# Designing an antibody Fv against a copper chaperone

The target is a copper chaperone from Bacillota, or possibly one domain of it.

Target sequence: MVKTILKIEGMMCGMCESHINAAIRKHFDVKKVKSSHKKGQTVIVSYEKIDTRALKKVIDETGYTLKSVEQSEDE

Starting Fv, numbered sequentially along each chain: VH: QVQLQESGPGLVKPSQTLSLTCSFSGFSHSIKVITDGWIRQPSGKGLEWLAHILETGDTYYNPSLKSRLTISKDTSKNQVSLKITSVTAADTAVYFCAHTIHAPPFRYYWGQGTLVTVSS VL: DIQMTQSTSSLSASVGDRVTITCRASQSIDGYLNWYQQKPGKAVKLLIYYASKLASGVPSRFSGSGSGTDYTLTISSLQQEDFATYFCQQSDSQHLTFGQGTKLEIK

Predicted structure:
């Protein structure tokens, strides 16, 4: 299992979370995705590592700003 | 130059299905965080959110009405539709469509509304 | 769902008055609150987002404030065109909820 944490600017509402979650699910094979507009954070759980350049492209297309990506493998 | 126009039947009999269409124009789109939705207002009452649909096709419904609602989008026609099944007099309201960009700079567009009356 | 309450349903004031409209959320919404203006036969207009940010094209006599559960909309000097119904709406949840509205009547 791979855990990916995104720091994202521009989320100002609950619907903003829905847009990011939907964009991630549409473009990547993920087990879970959860966004928090209060934390400016999206947490993704997937079976395999996600390409950070592909993540940046998807987030940039939303109009939100990707600030950082952290990935860790956890058993 | 952004325009939203609701279109509906005006009068619907109880137990029938109410169908609404919103046509929008004046938008130039690349990939965006767009929410299209429906809100209604019974005469002399407050606003009640019904449903919205994302550019991805994901749908969200008011839980109190979810079993009777279907929202859909035809991107080739720039149209968003709502169906409400098994209508009663409680469904009589002005129905508004909305088109919202949920990323900076946020843009909120509402139609002028269309009245639907449920009566025999 | 987060319930929004506008305790005053109707308010009368004169042109030039300072008017305050209040809204309370059933739980903290951390400033994720919008204000709308509704006039008969007109599209609903966004006035304020994120509790205090003025929407594009909205006159500066409109302002918003509040935090936690308690929020206010203020019109600093009421104009004839401000006769309308005002709704708060929480934007914290993806399930939208609105206050019942406050109708502002000009004396």
């Amino acid at each position: 299992m791979v855990k990916t944490i995104l720091k994202i600017e521009g989320m100002m509402c609950g619907m903003c979370e829905s847009h990011i979650n939907a964009a991630i699910r549409k473009h990547f094979d993920v087990k879970k995705v959860k966004s928090s507009h209060k934390k400016g954070q999206t947490v993704i759980v997937s079976y395999e590592k996600i390409d950070t350049r592909a993540l940046k492209k998807v987030i940039d297309e939303t109009g939100y700003t990707l600030k950082s990506v952290e990935q860790s493998e956890d058993e | 130059q952004v325009q939203l126009q609701e279109s509906g039947p005006g009068l619907v009999k109880p137990s029938q299905t109410l169908s609404l269409t919103c046509s929008f124009s004046g938008f130039s789109h690349s990939i965006k965080v767009i929410t299209d939705g429906w809100i209604r207002q019974p005469s002399g009452k407050g606003l009640e959110w019904l449903a919205h649909i994302l550019e991805t096709g994901d749908t969200y419904y008011n839980p109190s009405l979810k079993s009777r609602l279907t929202i859909s989008k035809d991107t080739s026609k720039n149209q968003v539709s709502l169906k409400i099944t098994s209508v009663t007099a409680a469904d009589t309201a002005v129905y508004f469509c909305a088109h919202t960009i949920h990323a900076p700079p946020f843009r909120y567009y509402w139609g002028q509304g269309t009245l639907v009356t449920v009566s025999s | 769902d987060i319930q929004m309450t506008q305790s005053t349903s109707s308010l009368s004031a004169s042109v030039g008055d300072r008017v305050t409209i209040t809204c309370r959320a059933s739980q903290s919404i951390d400033g994720y609150l919008n204000w709308y203006q509704q006039k008969p036969g007109k599209a609903v207009k966004l006035l304020i987002y994120y509790a205090s940010k003025l929407a594009s094209g909205v006159p500066s006599r409109f302002s918003g404030s509040g935090s936690g559960t308690d929020y206010t909309l203020t019109i600093s000097s009421l104009q004839q065109e401000d006769f309308a119904t005002y709704f708060c709406q929480q934007s914290d949840s993806q399930h939208l909820t609105f206050g019942q509205g406050t109708k502002l009547e000009i004396k």

All structures and binding outcomes here are predictions drawn from computed models, not measurements.

## 1. What does light-chain S91N do?

In CDR-L3, S91 makes a backbone-to-backbone hydrogen bond with target G14. Predicted affinity is about the same after the swap, so the starting design remains the current lead. Asparagine keeps the bond and rests against target C13, while heavy-chain L54 gains contact with target M15. A bond between backbones probably tolerates either side chain.

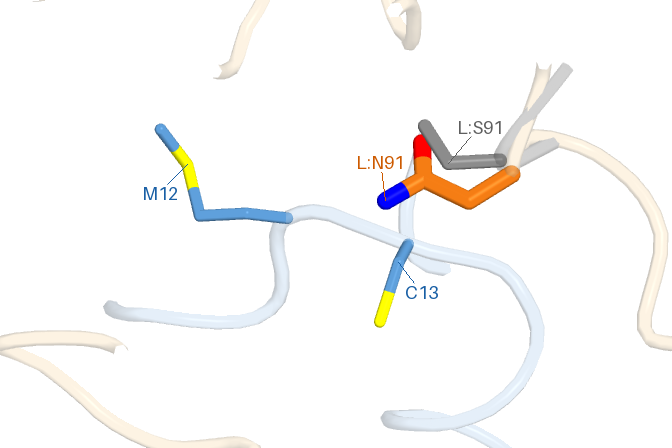
Light-chain S91N beside target M12 and C13, with the old side chain gray, the new one orange and target residues blue. Here and below, any dashes link polar atoms that lie close in one sampled model; the text counts only contacts that most of the models share.

## 2. How does heavy-chain E55S + light-chain Y32N fare?

E55 in CDR-H2 hydrogen-bonds to target H19, and Y32 in CDR-L1 lies against target M12, H37 and K38. The candidate comes out roughly level in the prediction, and neither swap is kept. Serine only grazes H19, while asparagine trades the ring's packing for a hydrogen bond to H37. Gains may offset losses, but the two effects cannot be separated.

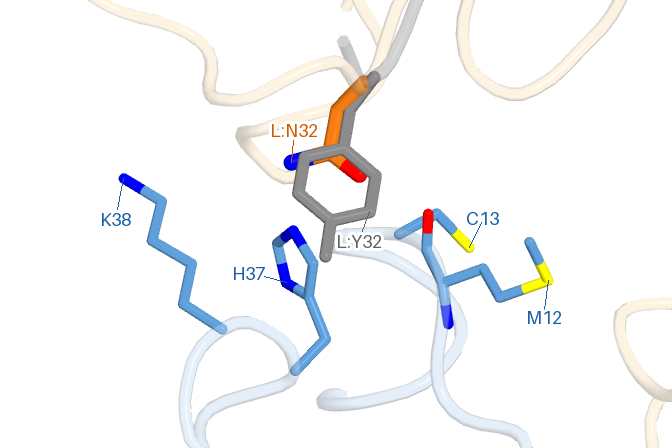
Light-chain Y32N with target M12, C13, H37 and K38.

## 3. What follows from heavy-chain T56D?

T56 in CDR-H2 touches target A22 and K26. Predicted affinity is higher, and this candidate becomes the current lead. Aspartate itself hardly reaches A22. Elsewhere, light-chain Y32 and Q94 gain hydrogen bonds to the backbones of target H37 and G14, heavy-chain L54 meets target M15, and heavy-chain V33 leaves target Y64. The benefit may come from this wider resettling.

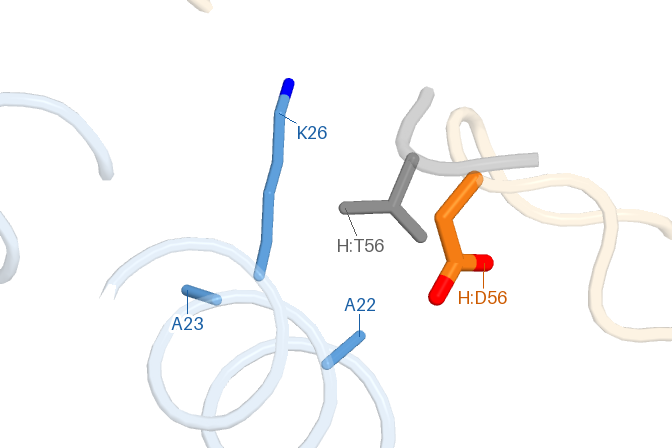
Heavy-chain T56D with target A22, A23 and K26.

## 4. What happens with heavy-chain Y60F + H102P?

Y60 in CDR-H2 contacts target M15 and S18, hydrogen-bonding to the latter. H102 in CDR-H3 lies against target C13, M15 and H19 and has a backbone hydrogen bond to target Y64. The pair comes out ahead in the prediction, and both swaps are carried forward.

Phenylalanine keeps the packing but lacks the bonding hydroxyl, and proline retains only the H19 contact and Y64 bond. Heavy-chain P104 loosens from target G10 and Y64, and heavy-chain F106 from target C16. These losses do not explain the gain. Proline may stiffen the loop, but neither swap can be credited alone.

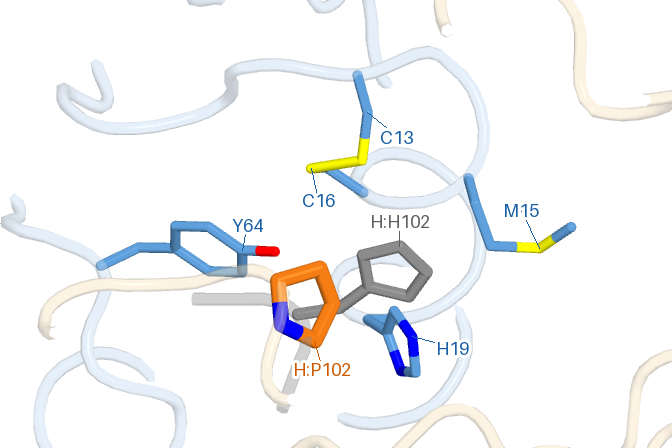
Heavy-chain H102P with target C13, M15, C16, H19 and Y64.

## 5. How does heavy-chain P104T compare?

P104 in CDR-H3 now only brushes target G10, G63 and Y64. The swap is expected to reduce affinity sharply and is dropped. Threonine just grazes G63, and heavy-chain F106 loses target M12, although light-chain K53 gains contact there. Since proline touches so little, its value probably lies in shaping the loop.

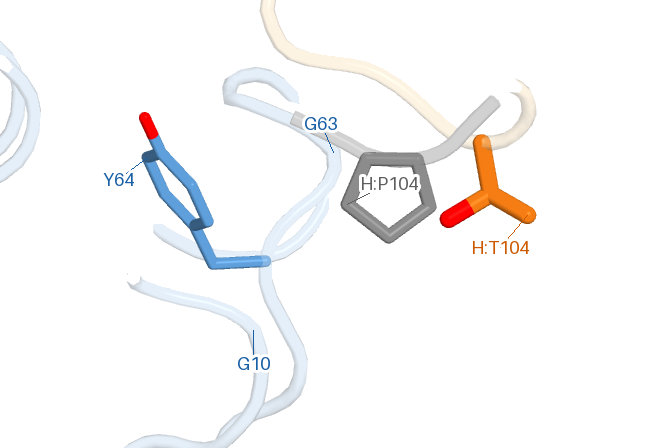
Heavy-chain P104T with target G10, G63 and Y64.

## 6. What is the effect of light-chain D92N?

D92 in CDR-L3 hydrogen-bonds to target H37 and forms a salt bridge with target K38. Predicted affinity is lower, so aspartate stays. Asparagine, similar in size but neutral, still bonds to H37 and loses the salt bridge, which suggests that the negative charge matters.

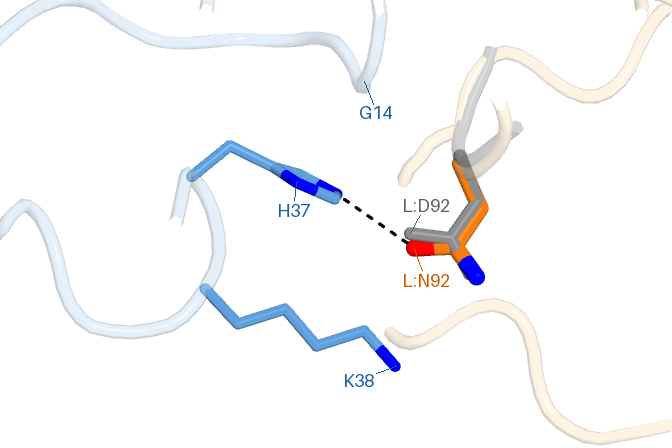
Light-chain D92N with target G14, H37 and K38.

## 7. What does heavy-chain E55D change?

In the current lead, E55 hydrogen-bonds to H19 on a target helix. This candidate comes out behind in the prediction and is set aside. Aspartate has the same charge but makes no lasting target contact, probably because it is a carbon too short.

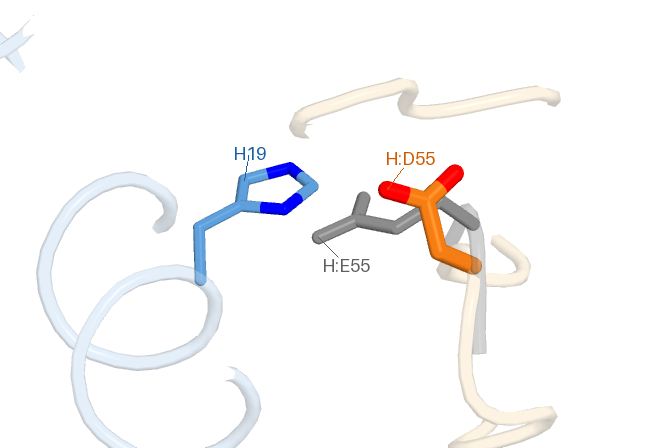
Heavy-chain E55D with target H19.

## 8. How does heavy-chain V33Y fare?

V33 in CDR-H1 nestles against target H19 and T62. With tyrosine, predicted affinity is much lower, so valine remains. The ring keeps T62, reaches target A23 and hydrogen-bonds to target H27. However, it gives up H19, and heavy-chain E55 loses its H19 bond too. The extra bulk seems to disturb the fit around that histidine.

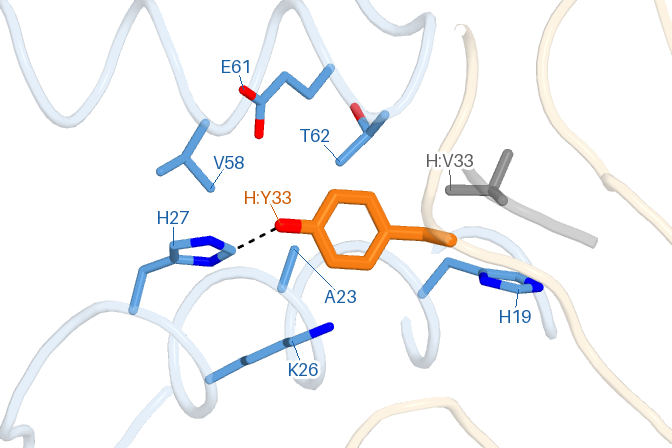
Heavy-chain V33Y with target H19, A23, K26, H27, V58, E61 and T62.

## 9. What comes of heavy-chain D58N + light-chain S91N?

D58 in CDR-H2 has no persistent target contact, while S91 now touches target C13 as well as bonding to target G14. Together the swaps are expected to enhance affinity, and both join the current lead.

Each position keeps its contact pattern, but heavy-chain D56 settles onto target A22, heavy-chain P104 onto target G10, and light-chain Y32 onto target C13, suggesting an indirect benefit. S91N alone made little difference in candidate 1, but the background has since changed, so D58N cannot safely take the credit.

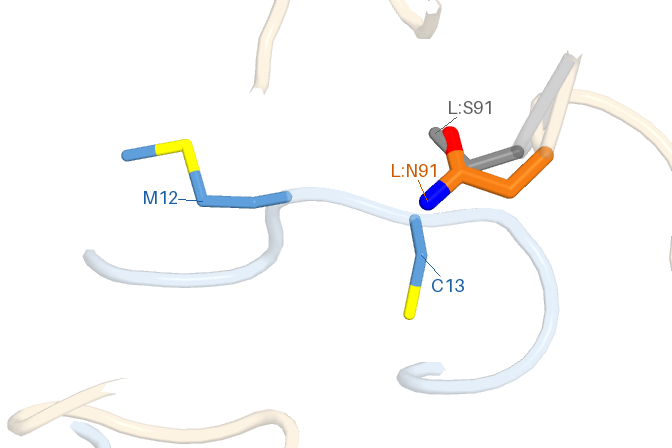
Light-chain S91N with target M12 and C13.

## 10. What happens with heavy-chain P104Y?

P104 now sits against target G10 and Y64. The candidate comes out far behind in the prediction and is discarded. Despite its size, tyrosine only skims target G63, and heavy-chain E55 loses its bond to target H19. As with threonine, removing proline's backbone constraint may reshape CDR-H3.

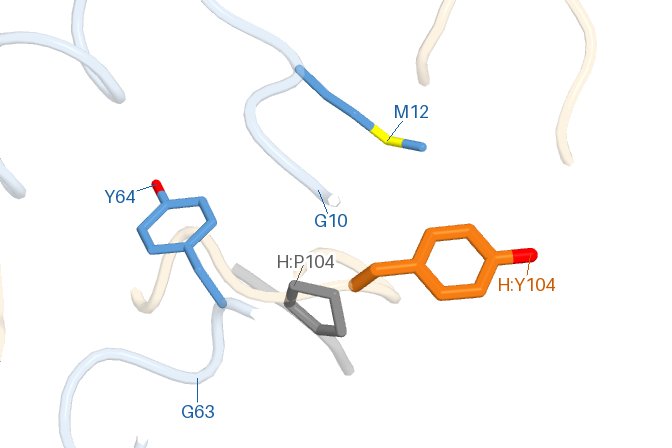
Heavy-chain P104Y with target G10, M12, G63 and Y64.

## 11. What does light-chain Y50R do?

Y50 in CDR-L2 rests on M12 in a target loop. Predicted affinity hardly moves, and tyrosine stays. Arginine also lies against M12, its long hydrocarbon stem perhaps standing in for the ring.

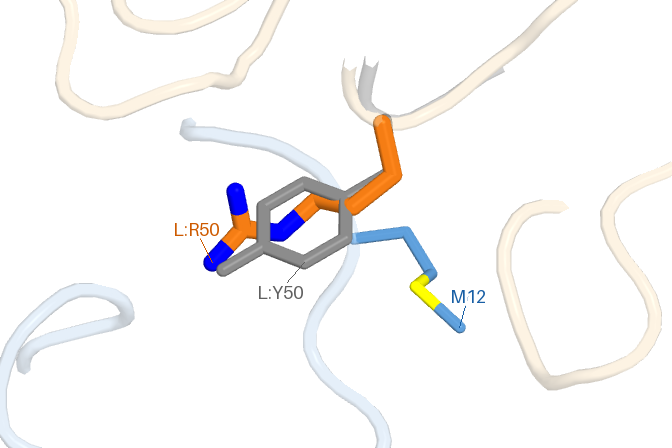
Light-chain Y50R with target M12.

## 12. How does heavy-chain E55N compare?

E55 both presses against target H19 and hydrogen-bonds to it. Predicted affinity is far lower with asparagine, so the current lead stands. The shorter, neutral side chain scarcely reaches H19, and light-chain Y32 loses target C13. Glutamate's reach and charge may both help, although serine was tolerated in candidate 2, in an earlier background and alongside another swap.

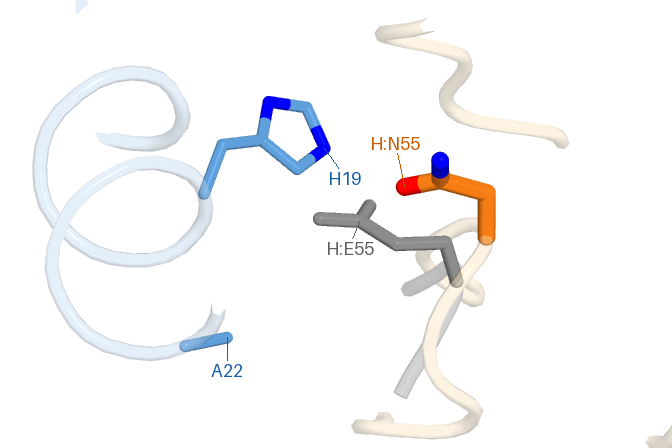
Heavy-chain E55N with target H19 and A22.

## 13. What follows from heavy-chain D56M?

D56 rests against target A22. The swap is expected to reduce affinity greatly and is not kept. Methionine spreads across target A22, A23 and K26, but heavy-chain E55 and P102 lose their hold on target H19, and light-chain Y32 leaves target C13. As with V33Y, a larger residue appears to gain local contacts at the expense of the fit around H19.

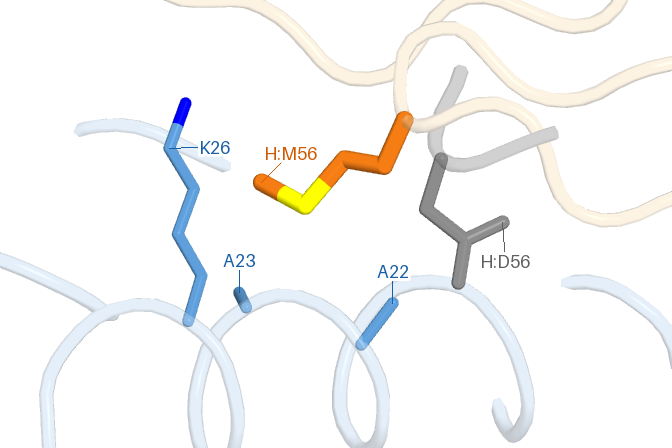
Heavy-chain D56M with target A22, A23 and K26.

## 14. What is the effect of light-chain D92Y?

D92 still has its hydrogen bond to target H37 and salt bridge with target K38. In the prediction this candidate comes out far behind, and aspartate is retained. Tyrosine makes only a backbone hydrogen bond to H37. It loses the charge pairing, as asparagine did, and its bulk or the missing side-chain bond may account for the larger penalty.

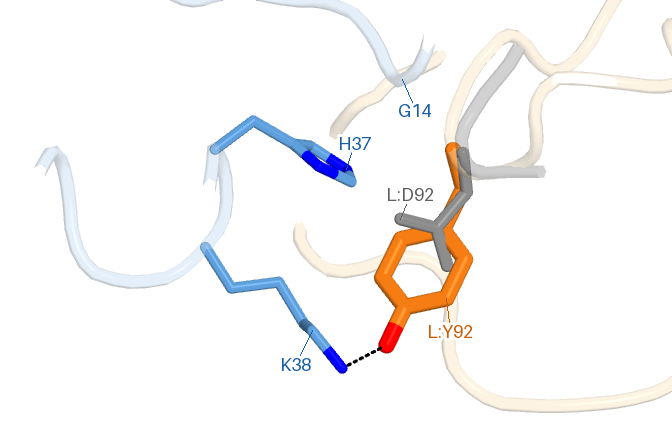
Light-chain D92Y with target G14, H37 and K38.

## 15. How does light-chain Y50W fare?

The Y50 ring leans on target M12. Predicted affinity is essentially unchanged, so the swap is not adopted. Tryptophan keeps the M12 contact, while light-chain K53 loses its own. Taken with arginine, this suggests that various large side chains can cover the methionine.

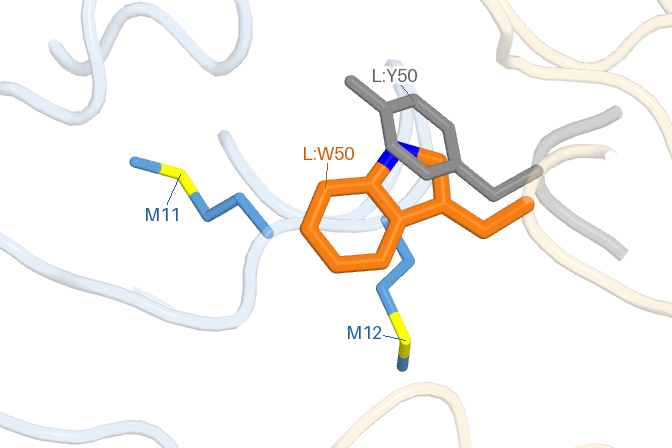
Light-chain Y50W with target M11 and M12.

## 16. What does heavy-chain Y108E change?

Y108 in CDR-H3 makes no stable contact with the target. Predicted affinity is higher with glutamate, and the candidate becomes the current lead. The new residue makes no stable contact either, and heavy-chain P102 loses its packing against target H19. The contacts do not explain the gain, though an effect on loop shape or overall charge is possible.

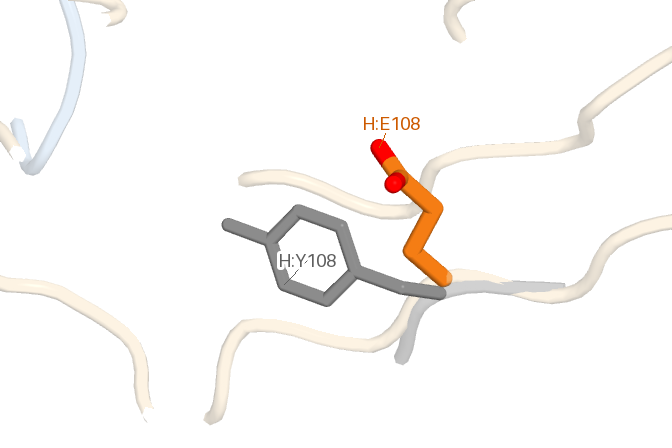
Heavy-chain Y108E, with no target residue near enough to draw.

## Which design is best overall?

Candidate 16 comes out far ahead of the start in the prediction, and its interface is modelled with confidence. It carries heavy-chain T56D + D58N + Y60F + H102P + Y108E and light-chain S91N.

Final Fv: VH: QVQLQESGPGLVKPSQTLSLTCSFSGFSHSIKVITDGWIRQPSGKGLEWLAHILEDGNTFYNPSLKSRLTISKDTSKNQVSLKITSVTAADTAVYFCAHTIPAPPFREYWGQGTLVTVSS VL: DIQMTQSTSSLSASVGDRVTITCRASQSIDGYLNWYQQKPGKAVKLLIYYASKLASGVPSRFSGSGSGTDYTLTISSLQQEDFATYFCQQNDSQHLTFGQGTKLEIK

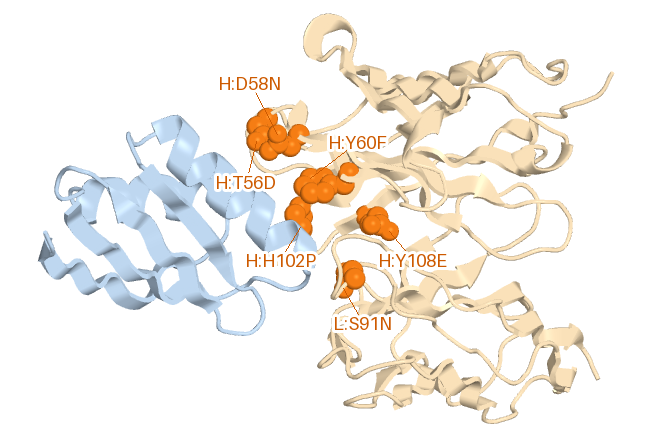
The final complex, with the target pale blue, the binder pale orange and side chains that differ from the start as orange spheres.

## What does this target want from a binder?

The predictions favor a close fit around target H19, with compact, nonpolar heavy-chain V33 and a hydrogen bond from the long, acidic heavy-chain E55. Heavy-chain T35 and L54 also meet H19, though neither was varied. Nearby, target M15 is covered by heavy-chain H52, L54 and F60 and light-chain Q94.

On the target's loops, they favor aspartate at light-chain 92, facing target H37 and K38, and proline at heavy-chain 104, beside target G10 and Y64. Light-chain 91 bonds to the backbone of target G14 as either serine or asparagine, and light-chain 50 covers target M12 about equally well as tyrosine, arginine or tryptophan.

They disfavor bulky replacements at heavy-chain 33 and 56, aspartate or asparagine at heavy-chain 55, removing the charge at light-chain 92, and replacing heavy-chain P104. The favored swaps add little direct contact of their own, so the predictions support preserving the main contacts while varying the loop residues around them.